# Side-chain replacements in a minibinder against a gas vesicle protein

The target was a gas vesicle protein from Gammaproteobacteria.

Target sequence: MNENNATLTEVVDIDSKDWFLQDLIEITNSGKMTFDITLTVGGFLVSGTLVGGKEYFDGFGEEFSFGLDGEAAEKVKSAFAKNGLMYTETHAPAVPPNYVHLKNARFFHTVGTPVPENRGVWWRGRVSEVVGFSLGALVADDE

Starting binder sequence: VRFRPLSREQAEAFAEILRDPELASGFTEKELAALALAVIENAPDLERYLTPEQLRQVEEIRRRR

Here is the predicted structure of the unmutated complex.
């Protein structure tokens, strides 16, 4: 045994994916809970509620279909809902999640109000692009 | 802009899941370890509600990092 084994272990995680974030995502994908979370991505803070993939695609489909008539709206909702079904399967763990999904997400910068100012959006990003995270949410001073 | 950390209520809910075998049975060992780590890192005063086994699991995870 020696220090070389510890160095090798660090190199194995080449994808730069935070295993702790992946574990939290798995909890949300299972539908057991959600968390308020703040992520550092691309030099910005993105803050919202960490949700599972099924909830994301159901919500995205509802929002994307807004303004369509009933039959067209239902087809659009169903199409996006199908994308979410992979997150509800009970397969043995195949691979750790590669994507993070946020509900009501807003972008915060060092100055000014969040974007969007009024309400957040459904947001999807790659785990490999998250530099760091904290449990908890950013809110505007007047909220 | 204000940061609203993990609420005390949420941290206590995590700790209660970890302490109660009936509640914990709905989670895998991996999930319970993630919740325990979340408690310790975000509400360290609640560490005293964790079992010795849970503390060992968290320490094992930290050692691998």
């Amino acid at each position: 045994m020696n220090e070389n084994n510890a160095t090798l272990t660090e190199v194995v995680d080449i994808d730069s994916k935070d295993w702790f974030l992946q574990d939290l995502i798995e909890i949300t994908n299972s539908g057991k809970m959600t968390f308020d979370i703040t992520l550092t991505v691309g030099g910005f803070l993105v803050s919202g509620t960490l949700v599972g993939g099924k909830e994301y695609f159901d919500g995205f489909g509802e929002e994307f279909s807004f303004g369509l008539d009933g039959e067209a709206a239902e087809k659009v909702k169903s199409a996006f809902a199908k994308n979410g079904l992979m997150y509800t399967e009970t397969h043995a763990p195949a691979v750790p999640p590669n994507y993070v999904h946020l509900k009501n997400a807003r972008f915060f910068h060092t100055v000014g109000t969040p974007v969007p100012e009024n309400r957040g959006v459904w947001w999807r990003g790659r785990v490999s692009e998250v530099v760091g995270f904290s449990l908890g949410a950013l809110v505007a001073d007047d909220e | 802009v204000r940061f609203r950390p993990l609420s005390r209520e949420q941290a206590e809910a995590f700790a209660e899941i970890l302490r109660d075998p009936e509640l914990a049975s709905g989670f895998t060992e991996k999930e319970l370890a993630a919740l325990a780590l979340a408690v310790i890192e975000n509400a360290p005063d609640l560490e005293r509600y964790l079992t010795p086994e849970q503390l060992r699991q968290v320490e094992e995870i930290r050692r691998r990092r």

All structures and outcomes described here were computed predictions, not experimental measurements.

## 1. R4->G/L6->F/E31->D

In the presence of R4->G/L6->F/E31->D, predicted binding was diminished relative to the starting design. The replacements removed a side chain from the binder's strand, enlarged a loop residue and shortened an acid in helix 3. Neither design could be placed reliably on the target, so contacts offered no explanation.

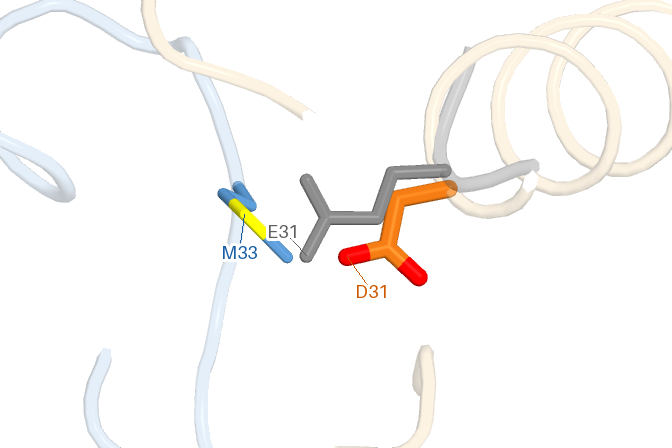
E31->D near target M33, with the old binder overlaid on the new pose (old side chain gray, new orange, target residues blue). Throughout, dashed lines are the polar contacts of just the one model drawn; some don't hold up in repeat predictions, and the text doesn't count them.

## 2. F27->L/A34->L/L35->Y

The F27->L/A34->L/L35->Y variant was predicted to be a weaker binder than the running best, still the starting design. A binder loop lost an aromatic ring and helix 3 gained bulk, but the binding geometry remained too uncertain to suggest a cause.

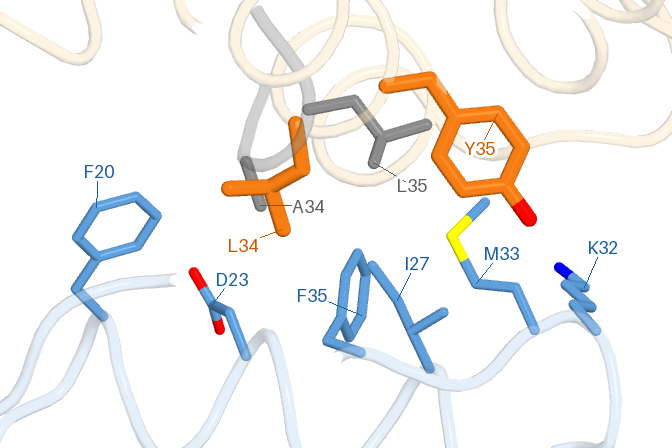
A34->L/L35->Y with target F20, D23, I27, K32, M33 and F35.

## 3. F14->L/E31->A/A34->N/L35->I

With F14->L/E31->A/A34->N/L35->I, the binder was expected to bind less tightly. Helix 1 lost a ring, while helix 3 lost a charge and acquired an amide and a beta-branched residue. Again no dependable arrangement emerged.

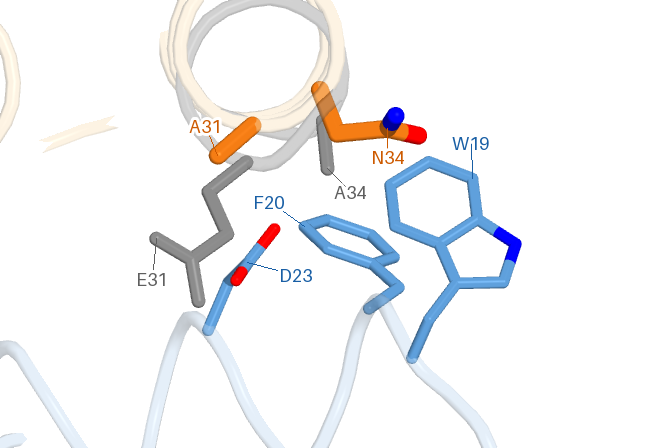
E31->A/A34->N near target W19, F20 and D23, with the old binder overlaid on the new pose.

## 4. P5->L/A34->G/E41->M

With the running best as the baseline, P5->L/A34->G/E41->M lowered predicted affinity. Removing a loop proline and putting glycine in helix 3 may have loosened the binder, although there were no trustworthy contacts against which to check this.

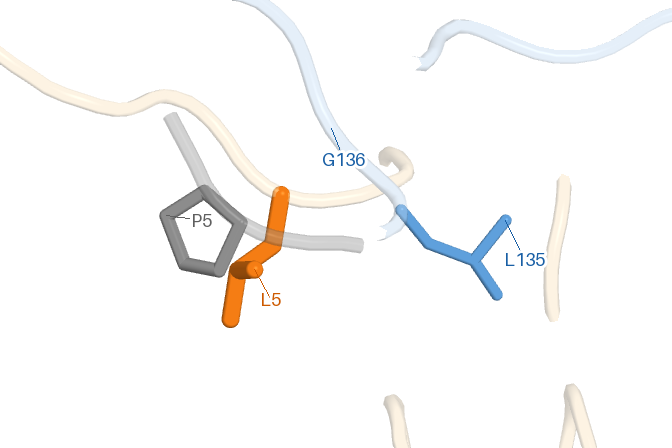
P5->L beside target L135 and G136.

## 5. E41->Q

The E41->Q replacement boosted predicted affinity, and this design became the running best. The binder now took a defined position on the target, with Q41, in helix 3, only grazing target F20. So marginal a contact hardly explained the gain. Glutamine keeps the size of glutamate without its charge, which may have been easier to accommodate near a hydrophobic surface.

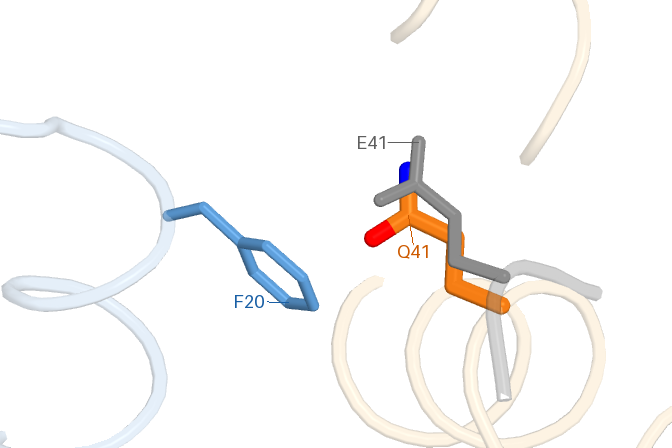
E41->Q beside target F20.

## 6. F3->S/L37->W/R65->V

In the presence of F3->S/L37->W/R65->V, modelled binding was greatly diminished. In the running best, the binder's strand residue F3 lay against target S134, G136, A137 and L138, helical L37 against target W19 and F20, and terminal R65 against target W19. Altering both patches at once left no reliable placement, and no single replacement could be blamed.

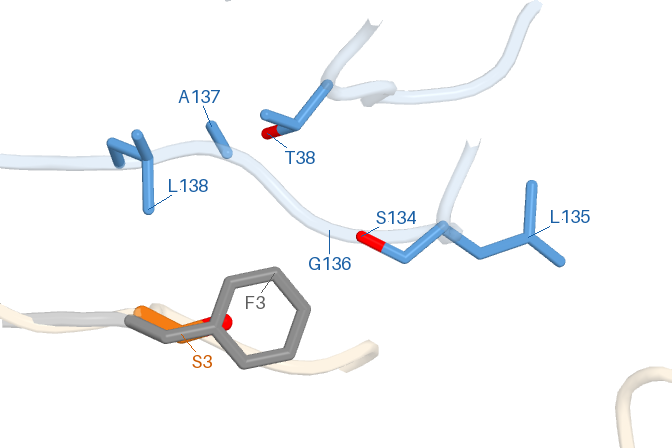
F3->S with target T38 and S134 through L138.

## 7. R2->H

The R2->H variant was about the same as the running best in predicted binding and was not retained. Either residue in the binder's strand rested on target V139 and shared a backbone hydrogen bond with it. Such pairing uses main-chain atoms, which probably explained the tolerance.

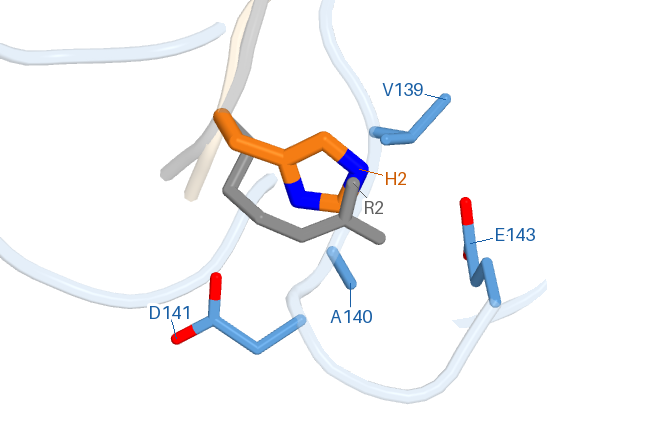
R2->H with target V139, A140, D141 and E143.

## 8. F3->L/K30->Q/I61->H

With F3->L/K30->Q/I61->H, the binder was expected to bind less tightly, and its position became uncertain. Binder K30, in helix 3, had formed salt bridges with target D23 and E26, which neutral glutamine cannot do. That loss was a plausible cause, but it was not separated from the changes to binder F3 in the strand and I61 over target W19.

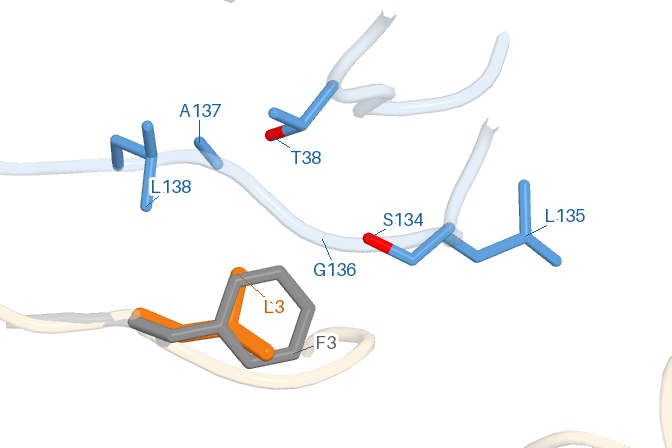
F3->L with target T38 and S134 through L138.

## 9. F3->L/E31->S/L37->Y/R65->S

Relative to the running best, F3->L/E31->S/L37->Y/R65->S lowered computed affinity. Binder E31 had touched target I27 and paired its charge with target K32, a role poorly suited to short, neutral serine. Binder L37 and R65 had both met target W19. The new complex was too poorly defined to show which change mattered.

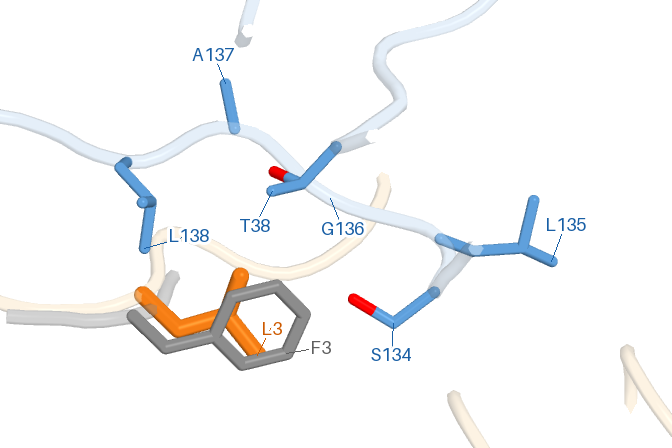
F3->L beside target T38 and the S134 to L138 segment.

## 10. I61->Y

The I61->Y replacement greatly boosted predicted affinity and was carried forward. In the binder's helix 5, isoleucine had contacted only target W19. Tyrosine kept that contact and also reached target D23, packing against it and forming a hydrogen bond. The gain belonged to this replacement alone, probably because a hydroxyl-bearing ring suited a site where an indole lay beside a carboxylate.

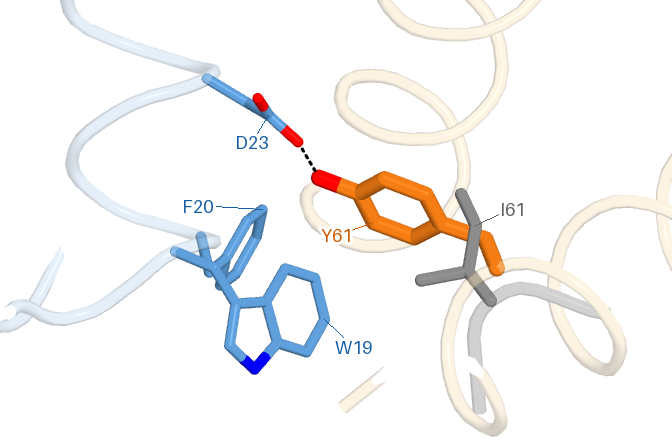
I61->Y with target W19, F20 and D23.

## 11. F3->L/P5->G/Y61->R

In the presence of F3->L/P5->G/Y61->R, predicted binding fell sharply. Binder R61 still lay on target W19 and made a salt bridge with target D23, yet neither this nor new contacts elsewhere sufficed. Binder position 3 lost contact with target S134, while position 5 remained peripheral. Loss of the tyrosine ring, or added loop flexibility from glycine, may have been responsible.

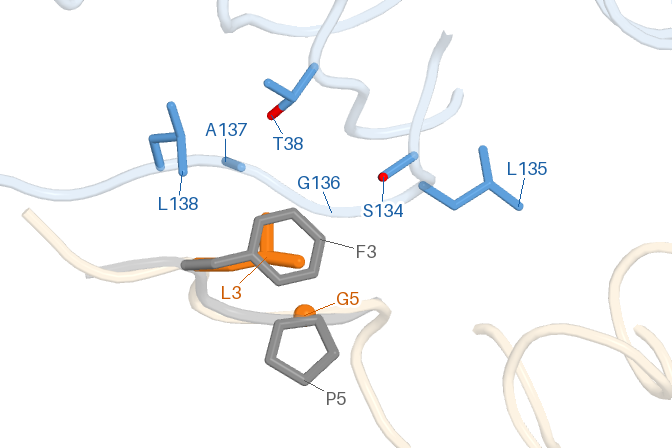
F3->L/P5->G with target T38 and S134 through L138.

## 12. V1->L/F3->W/R4->V

The V1->L/F3->W/R4->V variant was modelled as a weaker binder than the running best. Backbone hydrogen bonds to target D141 and A137 survived, and binder V4 gained contact with target V139. However, binder position 1 lost target L138, and W3 met target L135 in place of S134. The larger side chains may have fitted less well, though the contacts gave no decisive reason.

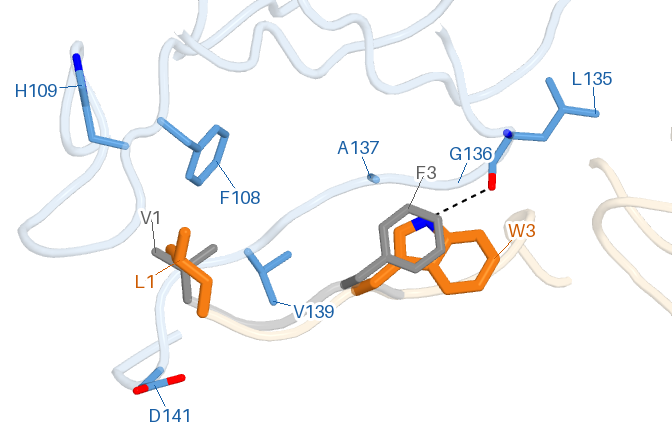
V1->L/F3->W with target residues including F108, L135, A137 and D141.

## 13. A13->E/G26->E/F27->W/K30->R

With A13->E/G26->E/F27->W/K30->R, the binder was expected to bind more tightly, and all four replacements were kept. In a binder loop, W27 retained contact with target K32 and M33 and extended to target I27, while E13 in helix 1 newly reached target M33. Binder R30 preserved the salt bridges with target D23 and E26, and the binder's own E26 kept a backbone hydrogen bond to target K32. Broader coverage here may have outweighed the packing lost by binder L6, I17 and L35.

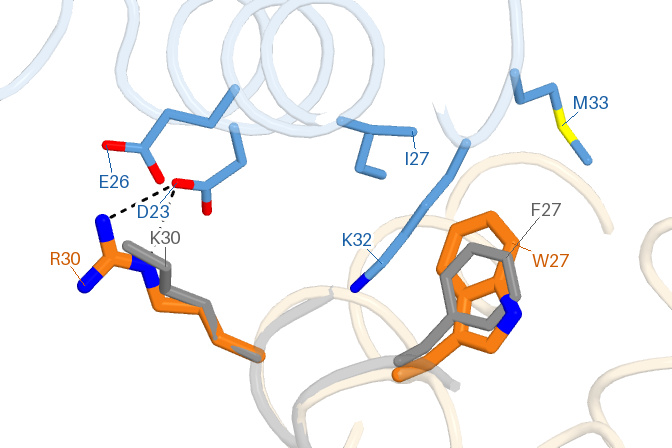
F27->W/K30->R with target D23, E26, I27, K32 and M33.

## 14. Q10->F/A11->V/L23->K

Against the running best, Q10->F/A11->V/L23->K raised predicted affinity, and this design took its place. In helix 1, binder position 10 traded a hydrogen bond to the backbone of target T34 for packing on target M33 and F35, nonpolar partners well suited to phenylalanine. Elsewhere binder L6, I17 and A38 gained contacts, while F3 and F14 lost some. Binder V11 and K23 made no lasting contact, leaving F10 the likeliest contributor, although it was never tested alone.

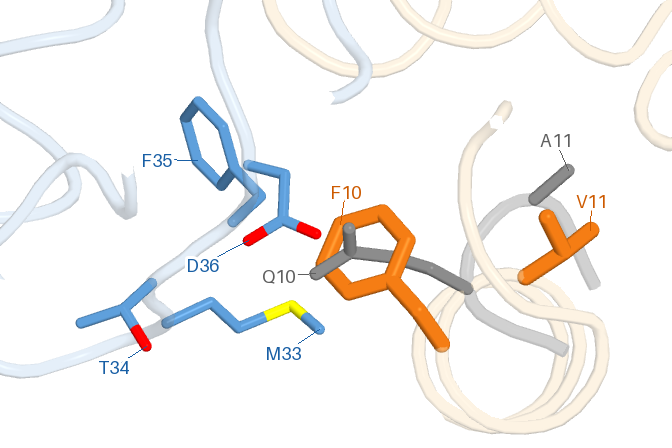
Q10->F/A11->V with target M33, T34, F35 and D36.

## 15. L6->V/E31->Q/L35->Q

The L6->V/E31->Q/L35->Q replacements compromised predicted affinity. Binder V6 still touched target L135, but Q31 lost the salt bridge with target K32, and Q35 set a polar amide against nonpolar target I27 and F35. Binder N42 also lost its hydrogen bond to the backbone of target L135. Any of these changes could have contributed.

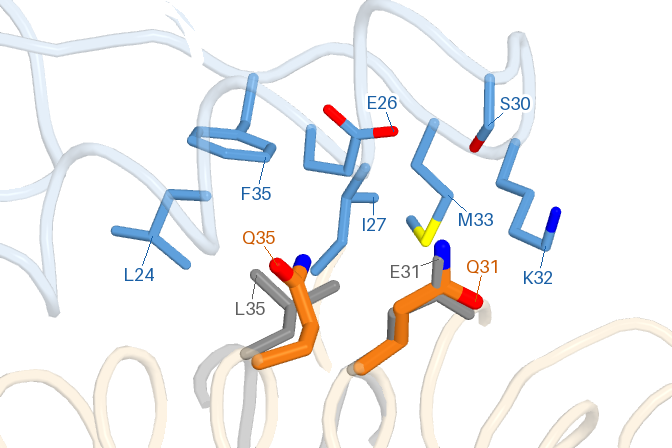
E31->Q/L35->Q with target residues including I27, K32, M33 and F35.

## 16. F3->L

In the presence of F3->L, predicted binding appeared essentially unaffected, and the running best kept phenylalanine. Leucine maintained contact with target G136 and L138 and met target A137 in place of L135. A ring therefore seemed dispensable here, suggesting that the earlier designs containing F3->L had suffered from their other replacements, although their backgrounds differed.

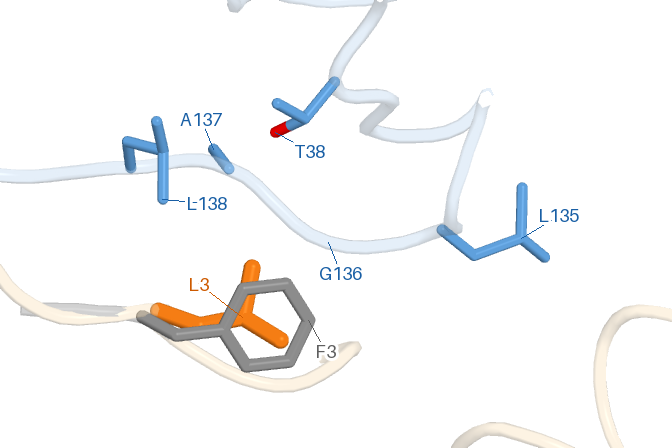
F3->L with target T38 and L135 through L138.

## The resulting binder and the target's preferences

Design 14 was the best overall, with far stronger predicted binding than the start and a confidently modelled interface. It carried Q10->F/A11->V/A13->E/L23->K/G26->E/F27->W/K30->R/E41->Q/I61->Y.

Final binder sequence: VRFRPLSREFVEEFAEILRDPEKASEWTERELAALALAVIQNAPDLERYLTPEQLRQVEEYRRRR

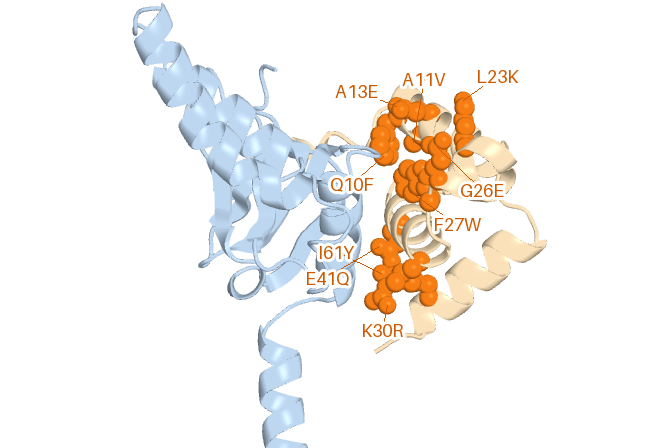
The final complex, with the target pale blue, the binder pale orange and side chains differing from the start as orange spheres.

The predictions favored a binder that engaged three regions. At the target helix, they favored tyrosine at binder position 61, spanning target W19, F20 and D23, and glutamine over glutamate at position 41. These were the only gains traced to single replacements. Nonpolar binder L37 and A38 covered target F20, and a positive residue at binder position 30 complemented target D23.

Around target K32, M33 and F35, the favored designs had aromatic residues at binder positions 10 and 27, glutamate at 31 and leucine at 35, though this evidence came from combined replacements.

Along target L135 to V139, the favored arrangement used backbone pairing from binder positions 2 and 4, a hydrogen bond from binder N42, and phenylalanine or leucine at binder position 3.

The predictions disfavored combinations that neutralized binder position 30 or 31, put serine or tryptophan at 3, made 35 polar, placed a large aromatic at 37, or exchanged the tyrosine at 61 for arginine.